# Mutations at the interface between an antibody Fv and a bacterial phosphatase

Target, 3-deoxy-D-manno-octulosonate 8-phosphate phosphatase from a candidate division Zixibacteria bacterium: MKNLTDRLRKIELVIFDVDGVLTDDTIFIGQNGAEFKRFNIADGLGIFIAKKYGLKIAFSSGRQSSATQARAKELGIIDIHQGTADKIDFYNQLKSKYNLDDENIAFVGNDLTDVNVMRQCGLAFTVPVSPSIVLKSADFITKKSGGAGVAREVLDMILDARGIDEEKRLP

Starting Fv, heavy and light variable domains: VH: EVQLVESGGGLVKPGGSLKLSCAASGFTFSNYLMSWVRQSPEKRLEWVAEVSDSGRRTYYPDTLTGRFTISRDNAKNTLYLEMTSLRSEDTAMYYCASKRKYIEYWGQGTLVTVSA VL: DIVMTQSPSSLAVSVGEKVTMSCRSSQSLSPEKNFKGGLAWFQQKPGQSPKMLIYWNSNRASGVPDRFTGSGSGTDFTLTISSVQAEDLAVYYCKQYLNGITFGGGTKLEIK

Here is the predicted structure of the unmutated complex.
């Protein structure tokens, strides 16, 4: 396999963990169990642009959350799976659905439940503050922390590798 | 228990053809990238071919392009290497290997001898 | 193609001694910050097939003893055995998998 740029060019699907990747790994819980999450606006634009250029985007979460469902709907994400720690089944379903090899799939994770997928996928990303085994399972460690633009960083890297620079990414 | 068992090696004359097989068991074959690596009598290791987990993409070193063909049958858990126009320098032990990023399994090899 | 050069070609040591062997690539195997390298180390004992010891420059594969340490980056890589055991008699190969796949010529370790 070639350098990082060549591996990035092969990516056709990016699967994001939610908590600790799209968020800062916190939730707000109110009385009566209401749950809120804080999502990053730059990640939203990054996802819109990546989809414009044909990348498939999915969300995979061990935690069931109506906030995550609402964010996915807002961004037009149809491939979403929540409420299970075993993320490998969803990964394999998407791989089959889109007729992809592992080399075509990137996964962005940050915790123990992500390790099995990170070890199987073509290109695994994690964030700087991750458990040791997660860091050891990642091909790349992002500069941004969870909730601070991780998805935007990863998607920009993929688009850059395809020759889609900032001028082409203008809305 | 992971097992990779190569077969189909033997003595063949220059210009001949041979098809190697590798039977896999003990792991989910369709989840692994598969490759062939050969070891010369001088113990030098050389990558020969690689095929993606689905079998849709194949890769070869520039020096071997056109003479060797890798394929896999995921329904039979079997990897293949078809070799044509064999030369004496192709004499080697041919290993089947399955790999993911952090793990690599190797078979015990099958010997190919190309001699007049 | 990325050429991998190993040195020394052979060495002999006594049990308990520290061994260091090197592998040099013709191109950097760590072209980007924050990207893990594309170098692995393999052990081939007499009559056996190669077995992976180290992946991503310095990570030990499952079941590999702590005495084996991979280090280095860029073009220069080292495998160190901190206290050689009798069972470590083998040929050791480095492999790059950043651009194609190429192996070094091997370092033969003998036990006195």
């Amino acid at each position: 396999m070639k350098n990082l740029t060549d591996r990035l060019r092969k990516i056709e699907l990016v699967i994001f963990d939610v908590d600790g990747v799209l968020t800062d790994d916190t939730i707000f819980i109110g009385q009566n169990g209401a749950e809120f999450k804080r999502f990053n606006i730059a990640d939203g634009l990054g996802i819109f642009i990546a989809k414009k250029y044909g990348l498939k985007i999915a969300f995979s979460s061990g935690r069931q959350s109506s906030a995550t469902q609402a964010r996915a709907k807002e961004l037009g994400i149809i491939d979403i799976h929540q409420g299970t720690a075993d993320k490998i089944d969803f990964y394999n379903q998407l791989k089959s659905k889109y007729n992809l090899d592992d080399e075509n799939i990137a996964f962005v994770g940050n915790d123990l439940t992500d390790v099995n997928v990170m070890r199987q996928c073509g290109l695994a990303f994690t964030v700087p503050v991750s458990p040791s085994i997660v860091l050891k399972s990642a091909d790349f460690i992002t500069k941004k922390s969870g909730g601070a633009g991780v998805a935007r960083e990863v998607l920009d890297m993929i688009l850059d590798a395809r020759g889609i620079d900032e001028e082409k990414r203008l809305p | 228990e992971v097992q990779l068992v190569e077969s189909g090696g033997g003595l063949v004359k220059p210009g001949g053809s041979l098809k190697l097989s590798c039977a896999a068991s003990g792991f989910t074959f369709s989840n692994y990238l598969m490759s062939w690596v050969r070891q010369s009598p001088e113990k030098r290791l050389e990558w020969v071919a690689e095929v993606s987990d689905s079998g849709r993409r194949t890769y070869y070193p520039d020096t071997l392009t056109g003479r060797f063909t890798i394929s896999r049958d995921n329904a039979k858990n079997t990897l293949y290497l078809e070799m044509t126009s064999l030369r004496s320098e192709d004499t080697a032990m041919y290993y089947c290997a399955s790999k993911r990023k952090y793990i690599e399994y190797w078979g015990q090899g099958t010997l190919v001898t190309v001699s007049a | 193609d990325i050429v991998m050069t190993q040195s020394p070609s052979s060495l002999a040591v006594s049990v308990g001694e520290k061994v260091t062997m090197s592998c040099r690539s013709s191109q950097s195997l760590s072209p980007e910050k924050n990207f893990k390298g594309g170098l692995a180390w393999f052990q081939q004992k007499p009559g056996q097939s190669p077995k992976m010891l180290i992946y991503w420059n310095s990570n030990r594969a499952s079941g590999v003893p702590d005495r084996f340490t991979g280090s280095g980056s860029g073009t220069d890589f080292t495998l160190t055995i901190s206290s050689v055991q009798a069972e470590d008699l083998a040929v050791y190969y480095c492999k790059q998998y950043l651009n194609g796949i190429t192996f070094g010529g091997g370092t033969k370790l003998e036990i006195k």

Residues are numbered sequentially along each chain, without an antibody numbering scheme. All structures and effects described here are computed predictions, and no binding has been measured.

The site spans several stretches of the target. CDR-H2 faces an acidic patch formed by target D101, D102 and E103, while CDR-H3 lies against target M118 to G122 and reaches D139. The light chain covers target L135 to I141 and the N-terminal region around N3 and L4. Each candidate is compared with the working design, the best one found up to that point.

## The heavy-chain loops

With heavy-chain R100->I in place, predicted binding falls. The original CDR-H3 arginine rests against target Q120, whereas the isoleucine candidate has no reliable pose from which to read contacts. A short, branched hydrocarbon may suit this polar surface less well than a long, flexible side chain.

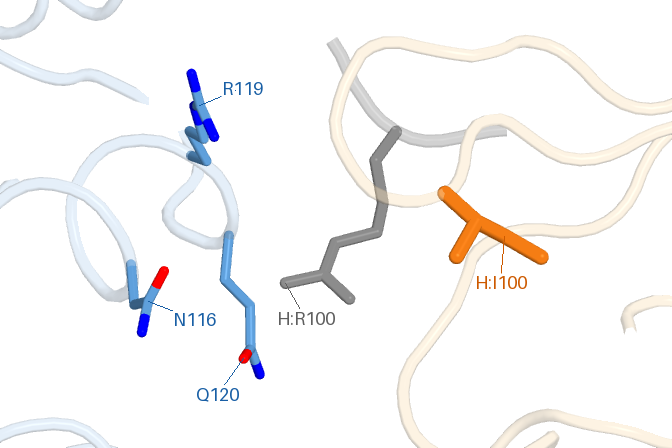
Heavy-chain R100->I is overlaid on the earlier pose near target N116, R119 and Q120, with the old side chain gray, the new one orange and target residues blue. The close-ups each come from a single predicted structure, whose polar contacts are dashed; only those that persist from model to model count as bonds in the text.

Predicted affinity is down for heavy-chain Y59->W. In CDR-H2, the tyrosine forms a hydrogen bond with target E103, and with tryptophan the complex cannot be placed with confidence. The larger indole may be hard to accommodate here, although this remains an inference.

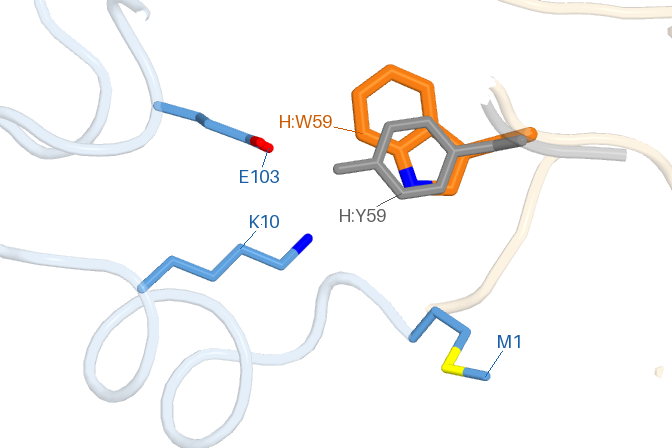
Heavy-chain Y59->W is shown with target M1, K10 and E103.

The heavy-chain R100->Y candidate is predicted to bind worse than the working design. Again no dependable pose emerges to show what replaces the contact with target Q120. Both an aliphatic and an aromatic substitute fare poorly, suggesting that the reach, flexibility or charge of arginine matters. The starting sequence remains the working design.

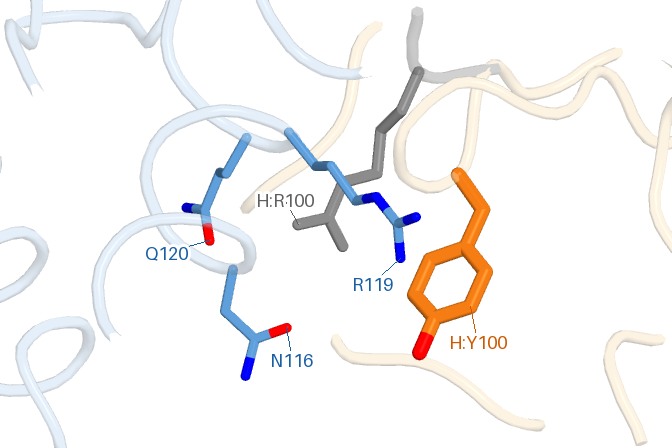
Heavy-chain R100->Y is overlaid on the earlier pose beside target N116, R119 and Q120.

## The light chain and the target's N-terminal region

With light-chain F35->Y, predicted binding rises. The CDR-L1 phenylalanine lies against target L4 and D139. Tyrosine keeps these contacts, also meets target F140 and forms a hydrogen bond with target R7. Nearby, light-chain N34 gains a hydrogen bond to the backbone of target I141, and light-chain K36 shifts its packing from target A138 to D139. The hydroxyl probably helps by engaging a polar neighbor while the ring stays in place. The mutation enters the working design.

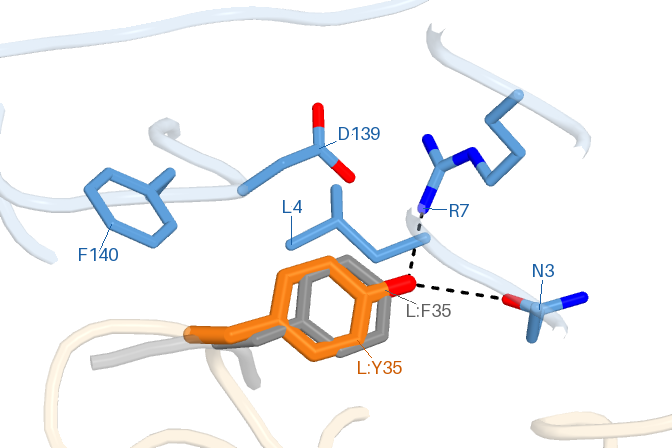
Light-chain F35->Y is shown among target N3, L4, R7, D139 and F140.

Light-chain N34->V sends predicted affinity sharply down. The asparagine sits against target F140 and bonds to the backbone of target I141 through both its own backbone and its side chain. The valine candidate yields no trustworthy pose. Valine cannot make the side-chain hydrogen bond, and its branching may also disturb the loop shape needed for backbone pairing.

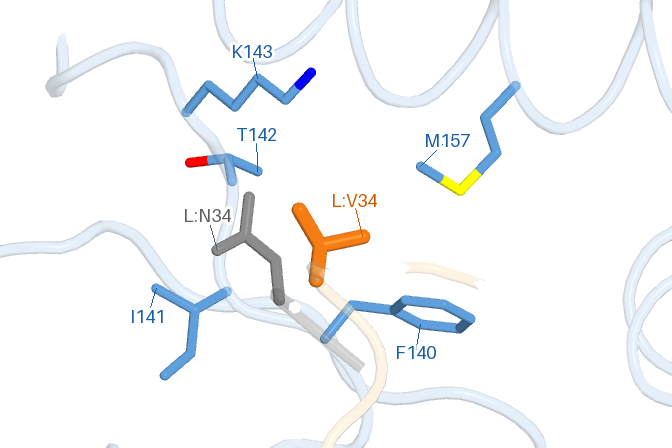
Light-chain N34->V is shown with target F140, I141, T142, K143 and M157.

The light-chain L98->I candidate is judged equivalent to the working design in predicted binding. Both residues touch target N3 from CDR-L3, and isoleucine adds a hydrogen bond between the backbones. Light-chain K36 moves back from target D139 to A138, and heavy-chain R56 loses its packing against target N99. Exchanging these similar hydrocarbons brings no clear benefit, and leucine stays.

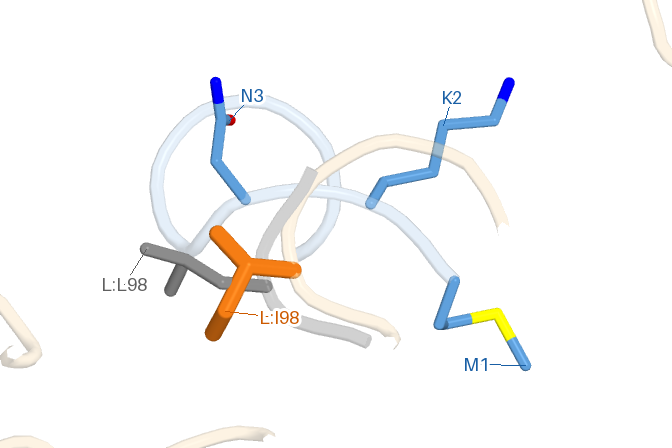
Light-chain L98->I is shown beside target M1, K2 and N3.

## CDR-H1 and CDR-L1

With heavy-chain N31->Y in place, predicted binding stays level. The CDR-H1 asparagine only grazes target D102, while the longer tyrosine reaches target N92 and forms a hydrogen bond. Heavy-chain R100 also picks up contact with target Q120. A bond at the rim probably competes with water and adds little, and the mutation is not retained.

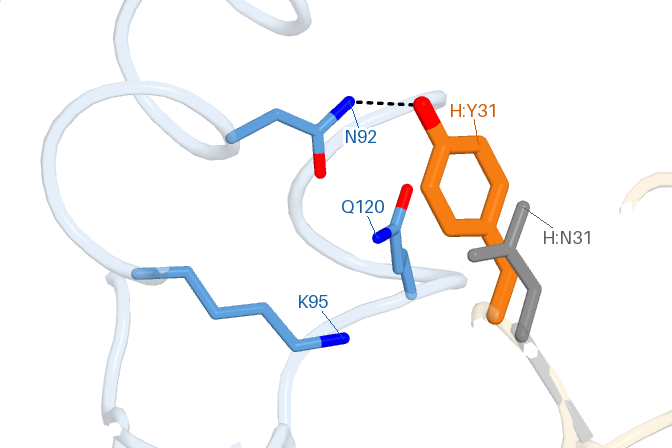
Heavy-chain N31->Y is shown with target N92, K95 and Q120.

Predicted affinity is flat for light-chain Y35->W. Tryptophan preserves the contacts with target L4, D139 and F140 and extends to the hydrophobic target residues L8, L123 and M157. It gives up the hydrogen bond to target R7, and heavy-chain K101 no longer lies close to that like charge. Broader nonpolar contact may offset the lost bond. The working design keeps tyrosine.

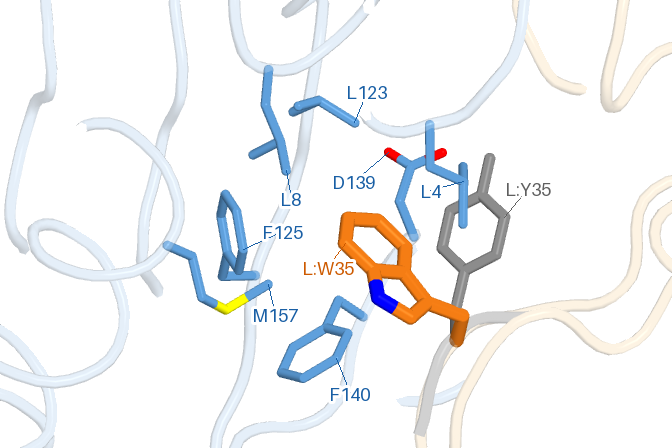
Light-chain Y35->W is shown among target L4, L8, L123, F125, D139, F140 and M157.

## The CDR3 loops

The heavy-chain Y102->N candidate is predicted to bind far better than the working design. Old and new side chains both lie against target R119, and elsewhere heavy-chain R57 loses its salt bridge to target E12. These contacts do not explain so large a gain, though a smaller polar residue may fit more easily beside the arginine. The mutation is carried forward.

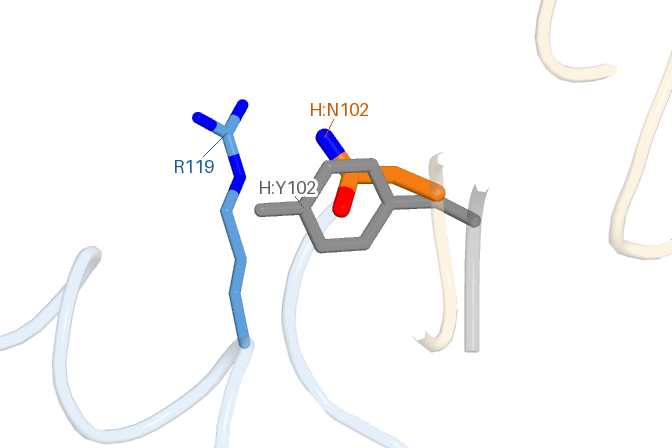
Heavy-chain Y102->N is shown next to target R119.

With light-chain L98->D, predicted binding improves. In the current working design, leucine touches target N3 and bonds to it through its backbone. Aspartate retains the hydrogen bond without the packing, and light-chain E32 gains contact with target L4. No salt bridge appears, but a charged group may suit this polar edge better than leucine or isoleucine does. Aspartate joins the working design.

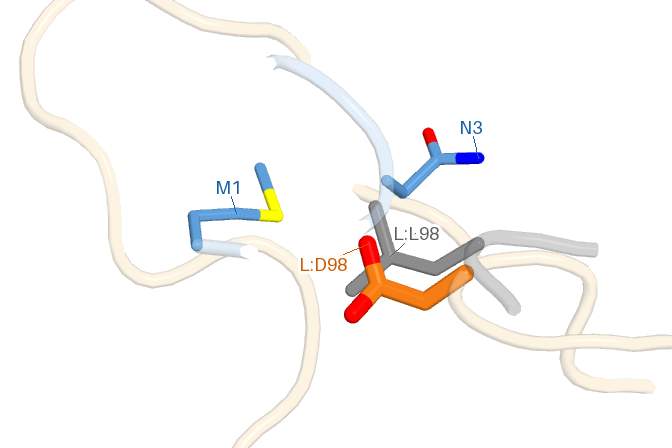
Light-chain L98->D is shown with target M1 and N3.

## Around target D101 and R7

Heavy-chain S54->N takes predicted affinity steeply down. The CDR-H2 serine bonds to target D101 through both its backbone and its hydroxyl, whereas asparagine merely rests against it. Heavy-chain S52 also loses its packing against that aspartate, heavy-chain R56 loses a salt bridge to it, and light-chain Y35 loses a hydrogen bond to target N3. The larger side chain probably prevents the loop from closing around the carboxylate.

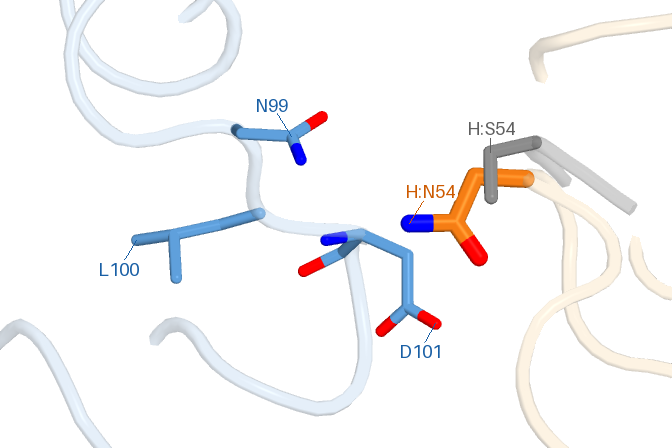
Heavy-chain S54->N is shown with target N99, L100 and D101.

The light-chain Y35->F reversion is judged worse in predicted binding. Phenylalanine still contacts target L4, D139 and F140 and touches R7, but it cannot make the hydrogen bonds that tyrosine forms here with target N3 and R7. Light-chain D98 also loses its backbone bond to target N3. The result supports a role for the hydroxyl in a ring of this size, and tyrosine stays.

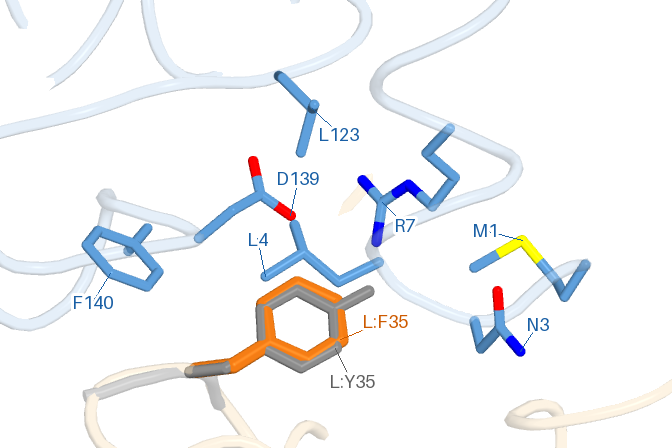
Light-chain Y35->F is shown among target M1, N3, L4, R7, L123, D139 and F140.

With heavy-chain S54->G/N102->D in place, predicted binding rises. Glycine gives up the side-chain bond to target D101 but keeps the backbone one, and heavy-chain R56 trades its salt bridge to that residue for a backbone hydrogen bond. In CDR-H3, the new aspartate turns simple contact with target R119 into a salt bridge. Charge pairing and an uncrowded loop are both plausible contributors, but neither mutation is tested alone, so the gain belongs to the pair. Both are carried forward.

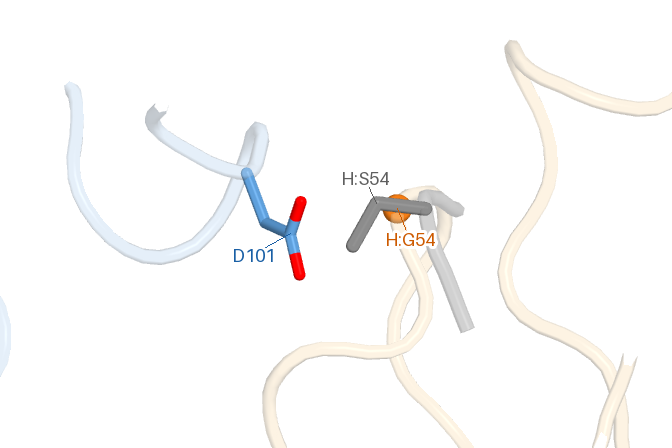
Heavy-chain S54->G is shown beside target D101.

## The flanks of the site and the CDR-L1 contact

Predicted affinity holds steady for heavy-chain Y59->D. Tyrosine at this stage lies against target K10 and forms hydrogen bonds with target K10 and E103. Aspartate only brushes target M1, and heavy-chain R57 comes close to the like charge of target K10. The contacts do not explain why these losses cost so little. The tyrosine bonds appear dispensable, which points to bulk as the likelier problem with tryptophan. The mutation is not adopted.

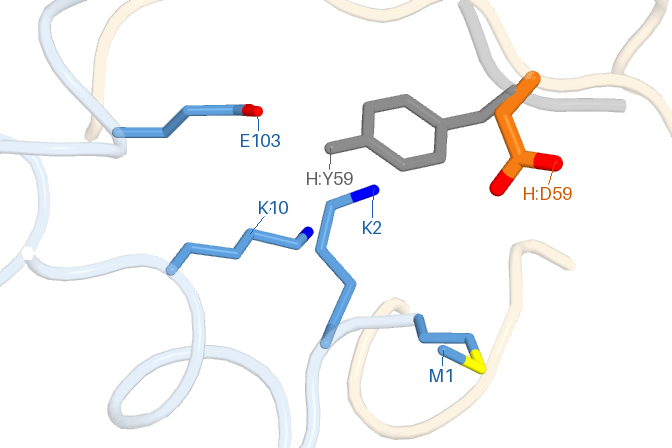
Heavy-chain Y59->D is shown with target M1, K2, K10 and E103.

The light-chain N59->R candidate is expected to bind worse than the working design. The CDR-L2 asparagine has only marginal contact with target K136, while arginine lies directly against it. Heavy-chain R56 also rearranges, losing its hydrogen bond to target N104 while gaining contacts with target N99 and a salt bridge to target D101. Placing a positive side chain beside a lysine may account for the decline, and asparagine is kept.

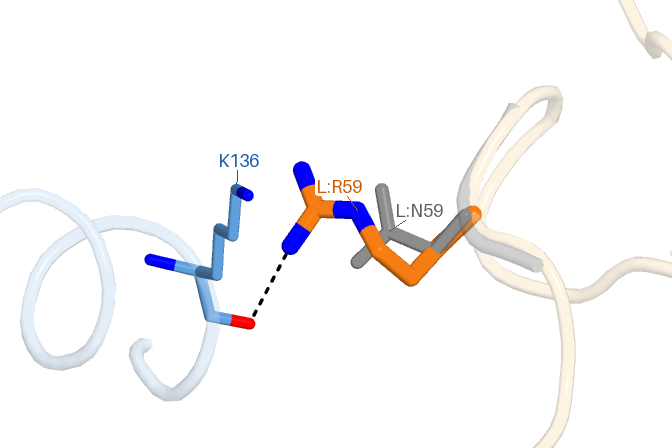
Light-chain N59->R is shown next to target K136.

With light-chain Y35->I, predicted binding falls. Isoleucine keeps contact with target D139 and F140 but loses both the packing against target L4 and the hydrogen bond to target R7. The adjacent light-chain N34 also loses its packing and side-chain bond at target I141. A shorter, branched residue seems unable to span the surface that the aromatic rings cover, so tyrosine remains.

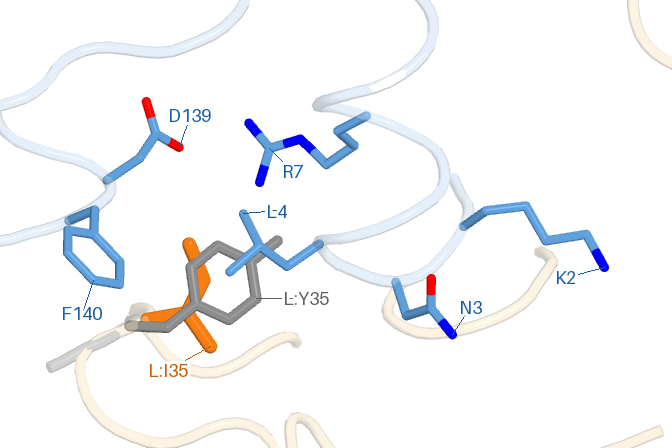
Light-chain Y35->I is shown among target K2, N3, L4, R7, D139 and F140.

Heavy-chain N31->Y, introduced into the updated working design, leaves predicted affinity essentially unchanged. Asparagine skims target K95, D102 and Q120, whereas tyrosine rests against target N92 and forms a hydrogen bond with it. Heavy-chain D102 also gains packing against target R119. As before, added contact at this rim brings no clear return, and the mutation is left out.

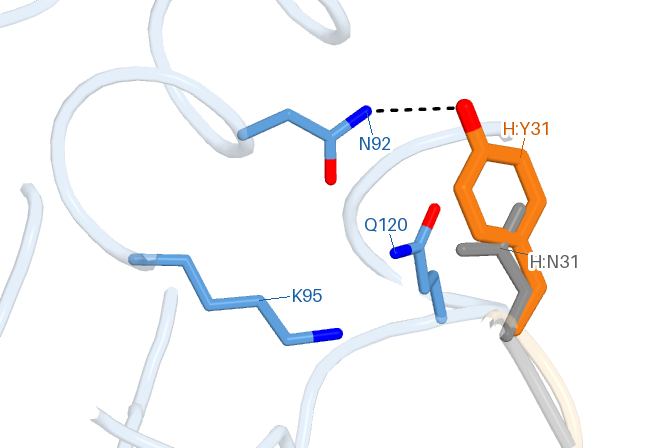
Heavy-chain N31->Y is shown in the updated design with target N92, K95 and Q120.

## The resulting interface

The best design carries heavy-chain S54->G/Y102->D and light-chain F35->Y/L98->D. It is predicted to bind far better than the starting Fv, and its interface is modelled with confidence.

Final sequences: VH: EVQLVESGGGLVKPGGSLKLSCAASGFTFSNYLMSWVRQSPEKRLEWVAEVSDGGRRTYYPDTLTGRFTISRDNAKNTLYLEMTSLRSEDTAMYYCASKRKDIEYWGQGTLVTVSA VL: DIVMTQSPSSLAVSVGEKVTMSCRSSQSLSPEKNYKGGLAWFQQKPGQSPKMLIYWNSNRASGVPDRFTGSGSGTDFTLTISSVQAEDLAVYYCKQYDNGITFGGGTKLEIK

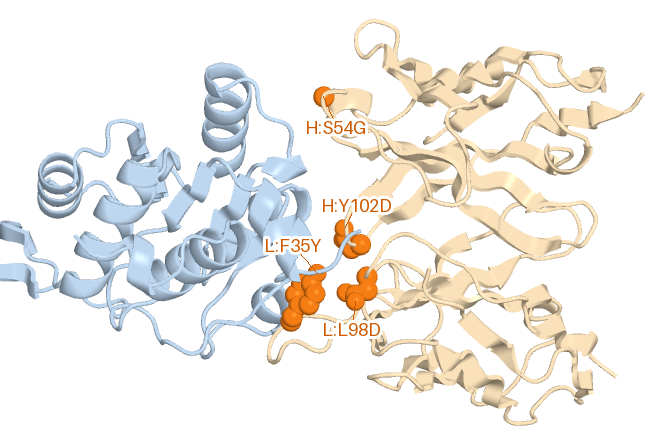
The whole final complex is shown with the target pale blue, the binder pale orange and the side chains that differ from the start as orange spheres.

On the light chain, the predictions favor a CDR-L1 that pairs with the target backbone. Light-chain N34 bonds to target I141, and the unmutated light-chain K36 bonds to target L135, A138 and D139. Between them, position 35 needs an aromatic ring that spans target L4, D139 and F140 and offers something more, either the tyrosine bond to target R7 or the wider hydrophobic reach of tryptophan. At light-chain position 98, aspartate is preferred to a hydrocarbon beside target N3.

On the heavy chain, the predictions favor serine or glycine at position 54, where the backbone bonds to target D101. Position 102 does best with a small polar or acidic residue facing target R119, and position 100 with arginine beside target Q120. Heavy-chain D53 and K101 retain salt bridges to target K95 and D139, respectively, although no mutation tests their importance.

The substitutions to avoid, according to the predictions, are valine at light-chain 34, phenylalanine or isoleucine at light-chain 35, and arginine at light-chain 59 beside target K136. On the heavy chain they are asparagine at 54, tryptophan at 59, isoleucine or tyrosine at 100, and tyrosine at 102. Extra contact at the rim, as at heavy-chain position 31, is not enough by itself to raise predicted affinity.